The target is a tautomerase family protein from Lactobacillaceae.

Target sequence: MPLMRIDVIKGHDEKYLQALLDTSYQVLLNTFGVPDGDRYQIITQHEPFEMNILDAGLGIERSKDVVVFQITTRSRNVTQKRAFYEQLANGLKERIGLDPKDLMVSLSTNGDSDWSFGYGKAQFVDGPLH

Starting binder sequence: VSAAEVAEARRRLRELLARYGVPTDPEDVAMYLEDLRYFKYLGQLENFERFLERDAAIYAKAQ

Backbone model:
Amino acid sequence: MPLMRIDVIKGHDEKYLQALLDTSYQVLLNTFGVPDGDRYQIITQHEPFEMNILDAGLGIERSKDVVVFQITTRSRNVTQKRAFYEQLANGLKERIGLDPKDLMVSLSTNGDSDWSFGYGKAQFVDGPLH
Amino acid sequence: VSAAEVAEARRRLRELLARYGVPTDPEDVAMYLEDLRYFKYLGQLENFERFLERDAAIYAKAQ
């Protein structure tokens, strides 16, 4: 059930962006136990000044192809998270030529009470999604 | 669901996890139980073992 927010700098055509979305979804399916067809992605394209993405002093120089994933998901263990980071970097490099230096990922953990899919209801808490 | 039904579900899940070679400590069992419930609700229970196979490969590679 992960929700992905994906931020990129403007300049990519629709085929590139669609491949980015599809590849990241396939990696999610492979690593985070998402049922087939359960997909929640939002992509936003920015002017360059709207993204200031540094590297925590690691010596990583970002290009205009920088991509930031902010993913809200229920708890995963470290091994699954490492697999997600690795498979995402490899998958995007293979499918769209993204240099891994341009991929940043941040995960946030939430629980059943933190979701409402509509109608002002908490469907994981009150049903039918128990 | 009764406490007995929950306990039996956890026991059966732990046995399934062990068979596939994925972690069986309490936190991982709880994580996989939530996954199992969601697969079942969406009518995709037959895909749950395939998911465990993928996870087992991840854990094997992490060795």
């Amino acid at each position: 059930m992960p929700l992905m927010r994906i931020d990129v700098i403007k300049g990519h055509d629709e085929k590139y962006l669609q491949a980015l979305l599809d590849t990241s979804y396939q990696v999610l399916l492979n690593t985070f136990g998402v049922p087939d067809g359960d997909r929640y992605q939002i992509i936003t394209q920015h002017e360059p000044f709207e993204m200031n993405i540094l590297d925590a002093g690691l010596g990583i120089e970002r290009s205009k192809d920088v991509v930031v994933f902010q993913i809200t998901t229920r708890s995963r263990n470290v091994t699954q998270k490492r697999a997600f980071y690795e498979q995402l970097a490899n998958g995007l490099k293979e499918r769209i030529g993204l240099d891994p230096k341009d991929l940043m990922v941040s995960l946030s953990t939430n629980g059943d009470s933190d979701w409402s899919f509509g109608y002002g209801k908490a469907q994981f808490v009150d049903g039918p999604l128990h | 669901v009764s406490a007995a039904e929950v306990a039996e579900a956890r026991r059966r899940l732990r046995e399934l996890l062990a068979r596939y070679g994925v972690p069986t400590d309490p936190e991982d069992v709880a994580m996989y139980l939530e996954d199992l419930r969601y697969f079942k609700y969406l009518g995709q229970l037959e895909n749950f073992e395939r998911f465990l196979e993928r996870d087992a490969a991840i854990y094997a590679k992490a060795q």

All structures and binding outcomes described here are computed predictions, not laboratory measurements.

The first variant pairs E34W with Y41V, both in the binder's second helix, and computed binding goes down. In the parent sequence, meaning the best design so far, Glu34 makes a backbone hydrogen bond with target Arg74 and lies near the like-charged target Asp112, while Tyr41 rests against target Pro128 and Leu129. The variant cannot be placed reliably on the target, so its contacts are unknown. Tryptophan may be too bulky, or valine too short to replace the tyrosine ring. Neither swap is kept.

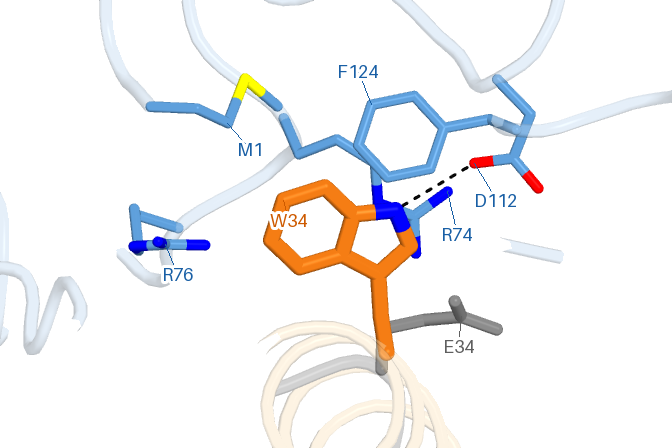
E34W beside target Arg74, Arg76 and Asp112, with the old side chain in gray, the new one in orange and target residues in blue. These views use one predicted model apiece and draw its polar contacts as dashes; the description keeps to bonds found in a majority of the models.

Combining D35Q and Y41R is predicted to be neutral. Binder Asp35, in the second helix, forms salt bridges with target Arg74 and Arg76; glutamine trades these for a hydrogen bond to the backbone of target Phe32. Binder Arg41 lies against target Leu129 and His130, slightly further along the chain than the tyrosine does. The salt bridges seem replaceable in this setting, although a gain from one swap could hide a loss from the other. The parent sequence stays.

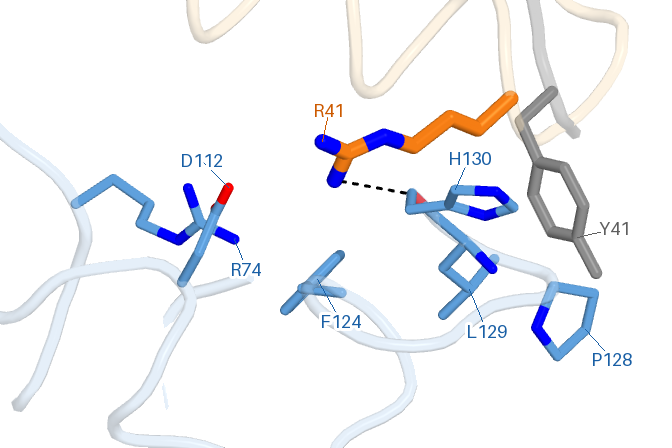
Y41R with target Phe124, Pro128, Leu129 and His130.

With D35P and R54E, the modelled interaction gets much weaker, and no dependable bound arrangement emerges. Proline removes the charge that pairs with the target arginines, but so does glutamine, at no net cost. A likelier problem is that proline lacks the backbone hydrogen needed to continue a helix. Binder Arg54, in the third helix, only grazes target Leu29 and Asn30, though reversing its charge may also contribute. Both swaps are dropped.

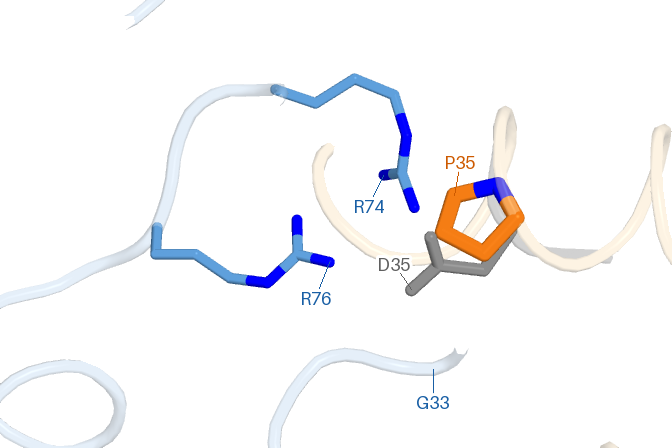
D35P near target Gly33, Arg74 and Arg76.

A variant carrying Y38E and Y41F scores far below the parent sequence and is set aside. Binder Tyr38 nestles among target Met1, Pro35, Asp38, Phe124 and Leu129, and hydrogen bonds to that aspartate. Glutamate would remove the ring from this largely nonpolar site and bring one negative charge up to another. This seems more damaging than losing the hydroxyl of binder Tyr41, but the swaps are not separated, and the variant's placement is too uncertain to check.

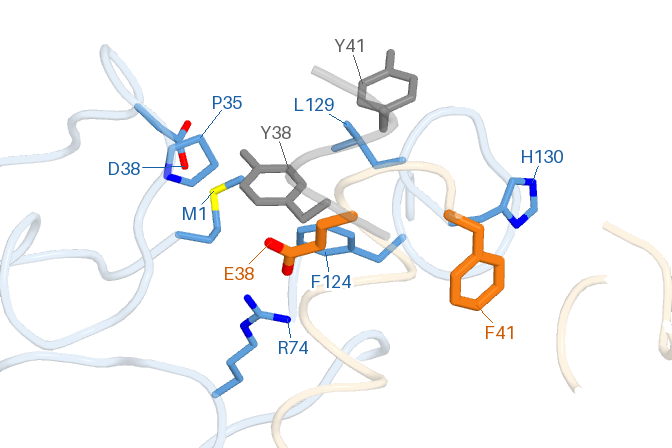
Y38E and Y41F laid onto the earlier design's pose, with target Met1, Pro35, Asp38, Phe124 and Leu129.

The single swap V29I leaves computed binding essentially unchanged. Although this position belongs to the binder's second helix, neither valine nor isoleucine makes a lasting contact with the target, so the extra carbon presumably has nothing to offer the interface. Valine is retained.

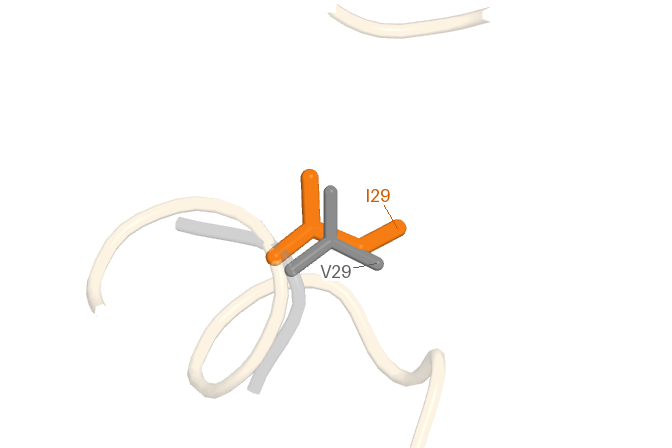
V29I, with no target residue close enough to be drawn.

In the third helix, K61Y together with A62Y is predicted to be deleterious. Binder Lys61 forms a salt bridge with Glu86 on a target helix, which an uncharged tyrosine cannot reproduce. Binder Ala62 just brushes target Thr79, and a large ring might crowd that spot. With no trustworthy model of the new complex, either explanation remains possible, and the pair is discarded.

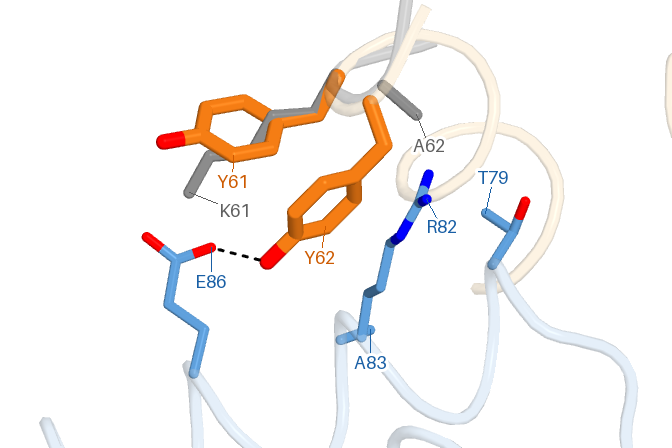
K61Y and A62Y with target Thr79, Arg82, Ala83 and Glu86.

On its own, E34R sends computed binding sharply down. Replacing binder Glu34 with a positive residue might be expected to relieve repulsion from target Asp112, but target Arg74 is also a neighbor. A long, positive side chain may crowd or repel it, although the variant has no reliable placement to confirm this. A charge has to suit all of its surroundings, and here the parent sequence keeps its glutamate.

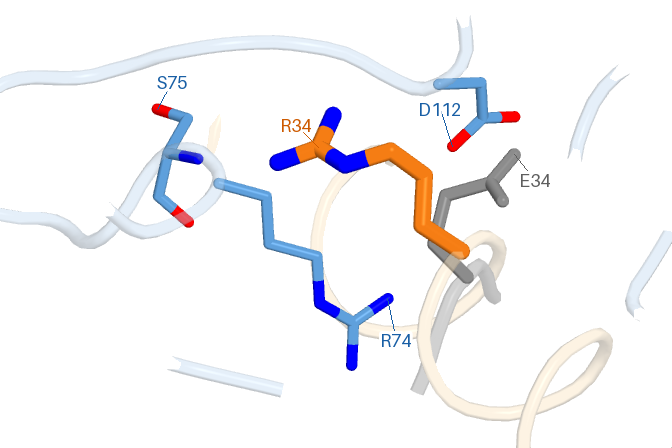
E34R laid onto the earlier design's pose, beside target Arg74, Ser75 and Asp112.

When N47R and R54S enter the third helix, the modelled interaction gets stronger. Binder Ser54 hydrogen bonds to the backbone of target Asn30, where arginine makes only a glancing contact. Binder Arg47 lightly touches target Leu29 and Val34 as well as Asp36, which asparagine already skims. Elsewhere, binder Met31, Phe39 and Phe51 gain packing against target Ser75, Val34 and Phe32 respectively, while binder Arg37 stops resting on target His130. The small serine may let the helix settle closer, but neither swap can be credited alone. Both are carried into the new parent sequence.

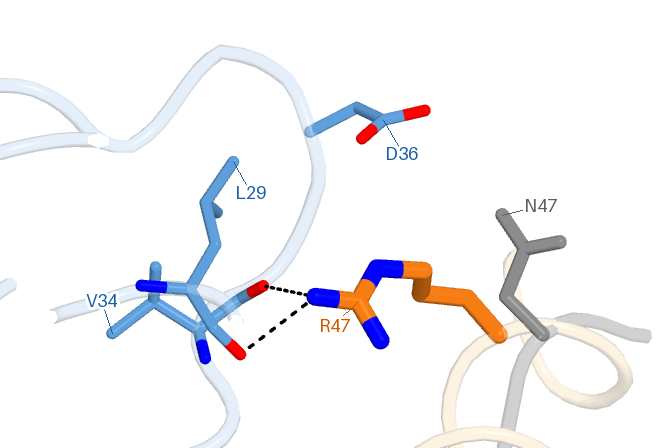
N47R with target Leu29, Val34 and Asp36.

The pairing of L42I and A62S scores below this new parent sequence and is not adopted. Binder Leu42, in the second helix, leans on target Pro35. Isoleucine is just as nonpolar but branches nearer the backbone, which may spoil the fit. Serine at binder position 62, near target Thr79, is also less favorable to a helix than alanine. The complex is too uncertain for contacts to explain the result.

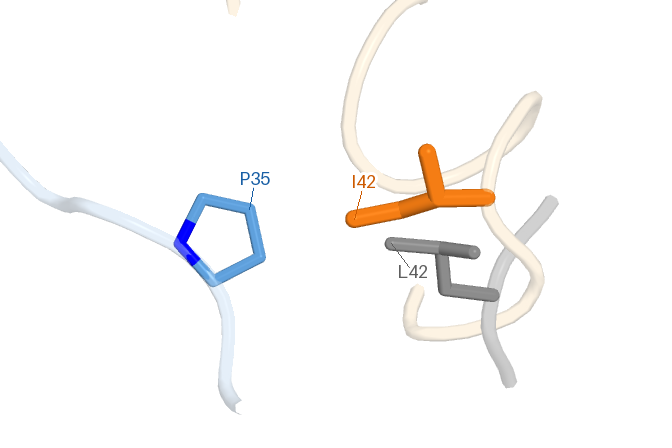
L42I beside target Pro35.

Next, I58Y is predicted to be strongly deleterious. Binder Ile58, in the third helix, fits against Thr31 and Ala83, which come from two target helices. With tyrosine, the binder no longer finds a well-defined position. Since this is the only swap, the loss belongs to it, probably because a site suited to a compact nonpolar group cannot accommodate a long ring with a polar tip. Isoleucine stays.

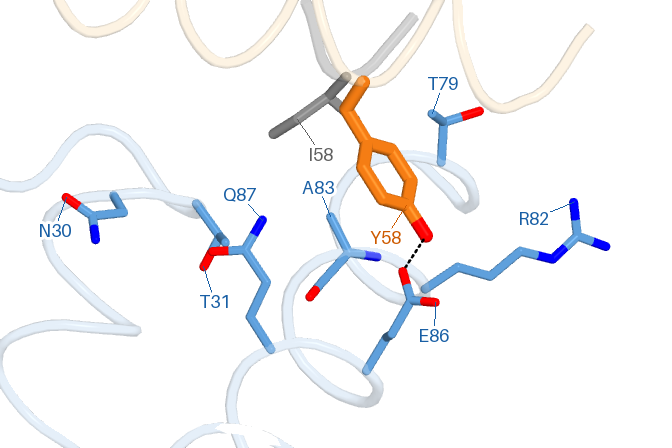
I58Y among target Thr31, Thr79, Ala83 and Gln87.

After M31A and A62M, computed binding goes down steeply, and the binder's position becomes uncertain. Binder Met31 reaches from the second helix across target Ser75, Arg76 and Gln80, a surface alanine is too short to cover. Lost packing is a plausible cause, yet all three variants so far that replace binder Ala62 fare worse, always alongside another swap, so its share is unresolved. The parent sequence is unchanged.

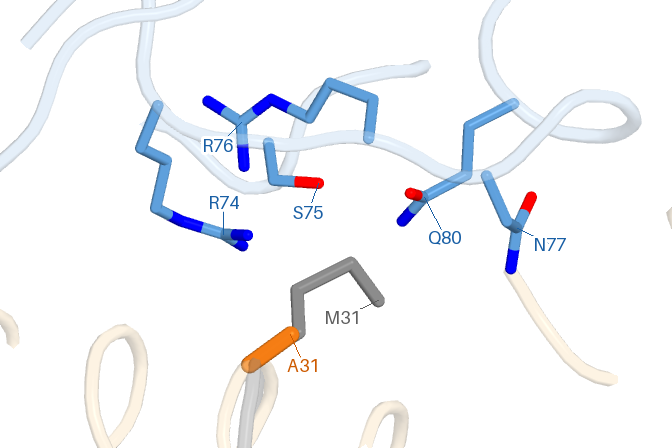
M31A with target Ser75, Arg76, Asn77 and Gln80.

Introducing Q44M and R47Q makes the modelled interaction weaker. Binder Gln44, in the loop between the second and third helices, lies against target Pro35 and Asp36 and hydrogen bonds to the latter's backbone. Methionine keeps only the proline contact, while binder Gln47 takes up both interactions with Asp36. Other contacts shift too: target Arg74 changes its salt bridge partner from binder Glu34 to Asp35, and binder Tyr38 and Phe39 lose target Leu129 and Val34 respectively. Some new packing forms, but it apparently does not compensate, and neither swap is kept.

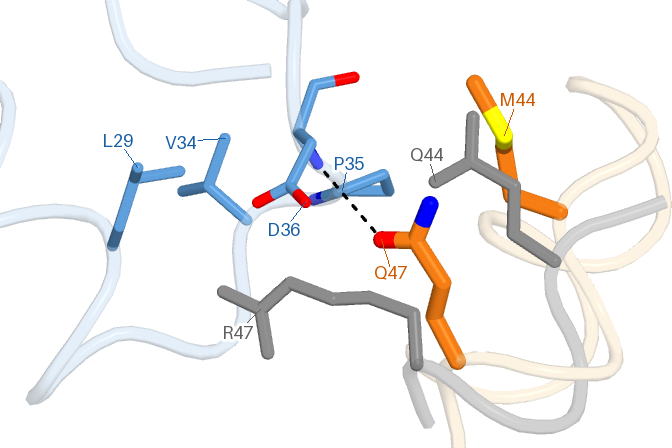
Q44M and R47Q with target Leu29, Val34, Pro35 and Asp36.

Together, F51N and Y59T score far below the parent sequence. Both lie in the binder's third helix, where Phe51 covers target Phe32 and Gly33, and Tyr59 hydrogen bonds to target Asn77 while resting on target Thr79. Glycine has no side chain, so it lets a flat ring lie close to the backbone. The shorter, polar replacements probably leave these surfaces uncovered, but no reliable complex emerges, and the loss cannot be divided between them. Both aromatic residues stay.

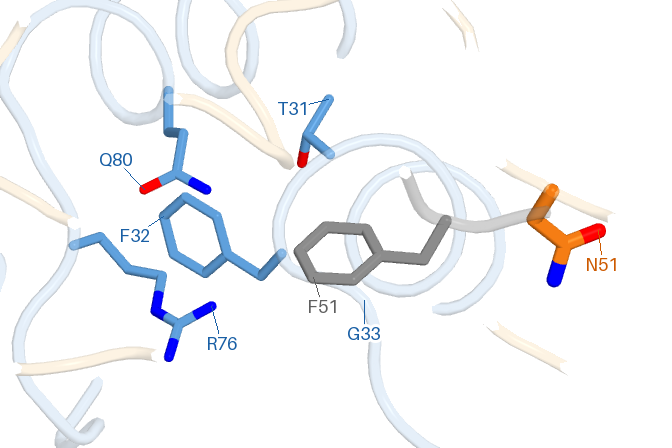
F51N laid onto the earlier design's pose, with target Thr31, Phe32 and Gly33.

The E34S variant scores about level with the parent sequence. Binder Glu34 by now forms a salt bridge with target Arg74, while still sitting near target Asp112. Serine hydrogen bonds to the arginine instead, so a lost attraction and a relieved repulsion may roughly cancel. Set beside the tryptophan and arginine variants, this suggests that the position tolerates a small polar residue more readily than a bulky or positive one. Glutamate remains.

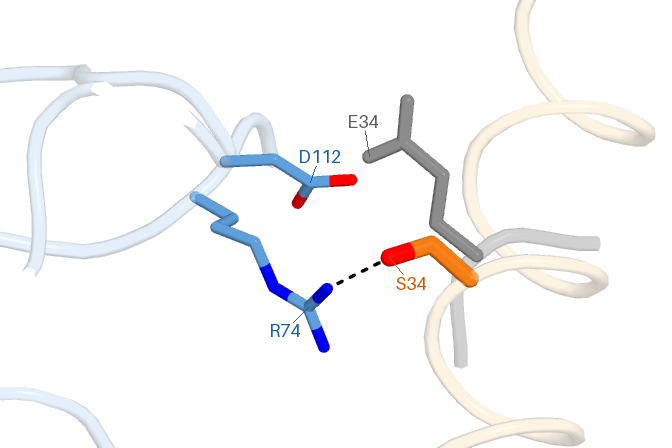
E34S with target Arg74 and Asp112.

With D55Q alone, computed binding goes up sharply. Binder Asp55, in the third helix, hydrogen bonds to target Gln80. Glutamine keeps that bond and adds one to the backbone of target Thr31, while binder Tyr32 also gains a hydrogen bond to target Gln80. Glutamine is longer than aspartate, and its amide can donate hydrogen bonds as well as accept them, which probably lets it link the two target helices. The swap joins the parent sequence.

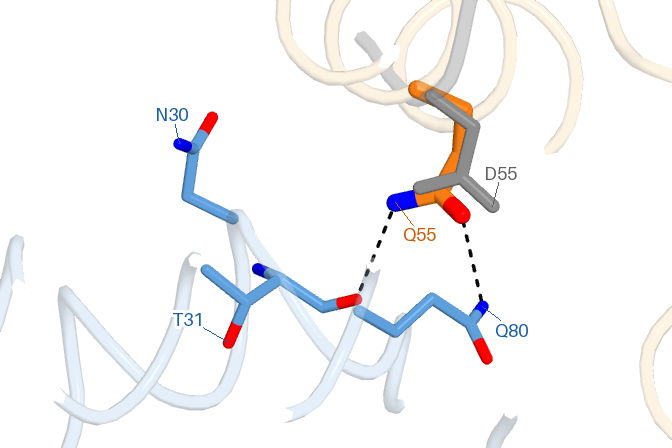
D55Q with target Asn30, Thr31 and Gln80.

Adding Y41R and L42R at the end of the second helix is predicted to be beneficial. Binder Arg42 preserves leucine's contact with target Pro35, and adds a hydrogen bond to the backbone of target Asp36 and a salt bridge with target Asp38. Binder Arg41 gives up target Pro128, stays against Leu129 and hydrogen bonds to the backbone of His130. Binder Arg47 now also forms a salt bridge with target Asp36. Positive charge seems to suit this acidic loop, and the earlier neutral variant containing Y41R hints that L42R matters more, though neither is tested alone. Both are kept.

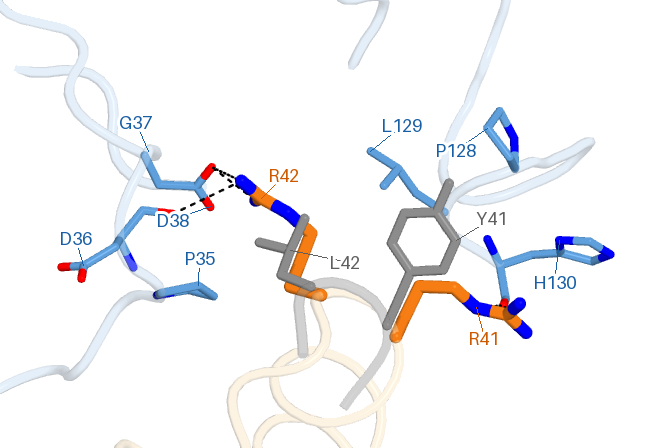
L42R and Y41R with target Pro35, Asp36, Asp38, Leu129 and His130.

The best design overall therefore carries Y41R, L42R, N47R, R54S and D55Q. It scores far above the starting binder, and its interface is predicted with confidence.

Final binder sequence: VSAAEVAEARRRLRELLARYGVPTDPEDVAMYLEDLRYFKRRGQLERFERFLESQAAIYAKAQ

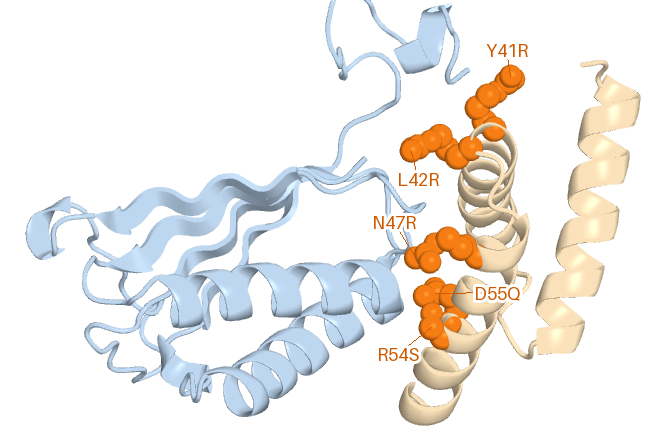
The final complex, with the target in pale blue, the binder in pale orange and the side chains that differ from the start as orange spheres.

Against this target, the predictions favor a binder whose second and third helices supply well-fitted nonpolar side chains. Binder Tyr38 sits among target Met1, Pro35 and Phe124, binder Phe39 and Phe51 cover the target stretch from Phe32 to Pro35, binder Met31 spans target Arg76 and Gln80, and the compact binder Ile58 fits against target Thr31 and Ala83.

Around this packing, they favor neutral polar residues that reach the target's backbone, most clearly binder Gln55, along with Ser54 and Gln44, while binder Tyr59 hydrogen bonds to target Asn77. Charges follow the local surface: binder Arg42 and Arg47 face target Asp38 and Asp36, binder Lys61 faces target Glu86, and binder Asp35 faces target Arg76. The clearest things to avoid in the binder are arginine at position 34 and tyrosine at 58. Paired swaps also warn, less conclusively, against proline within the second helix, an acid at 38, and short side chains in place of Met31, Phe51 or Tyr59.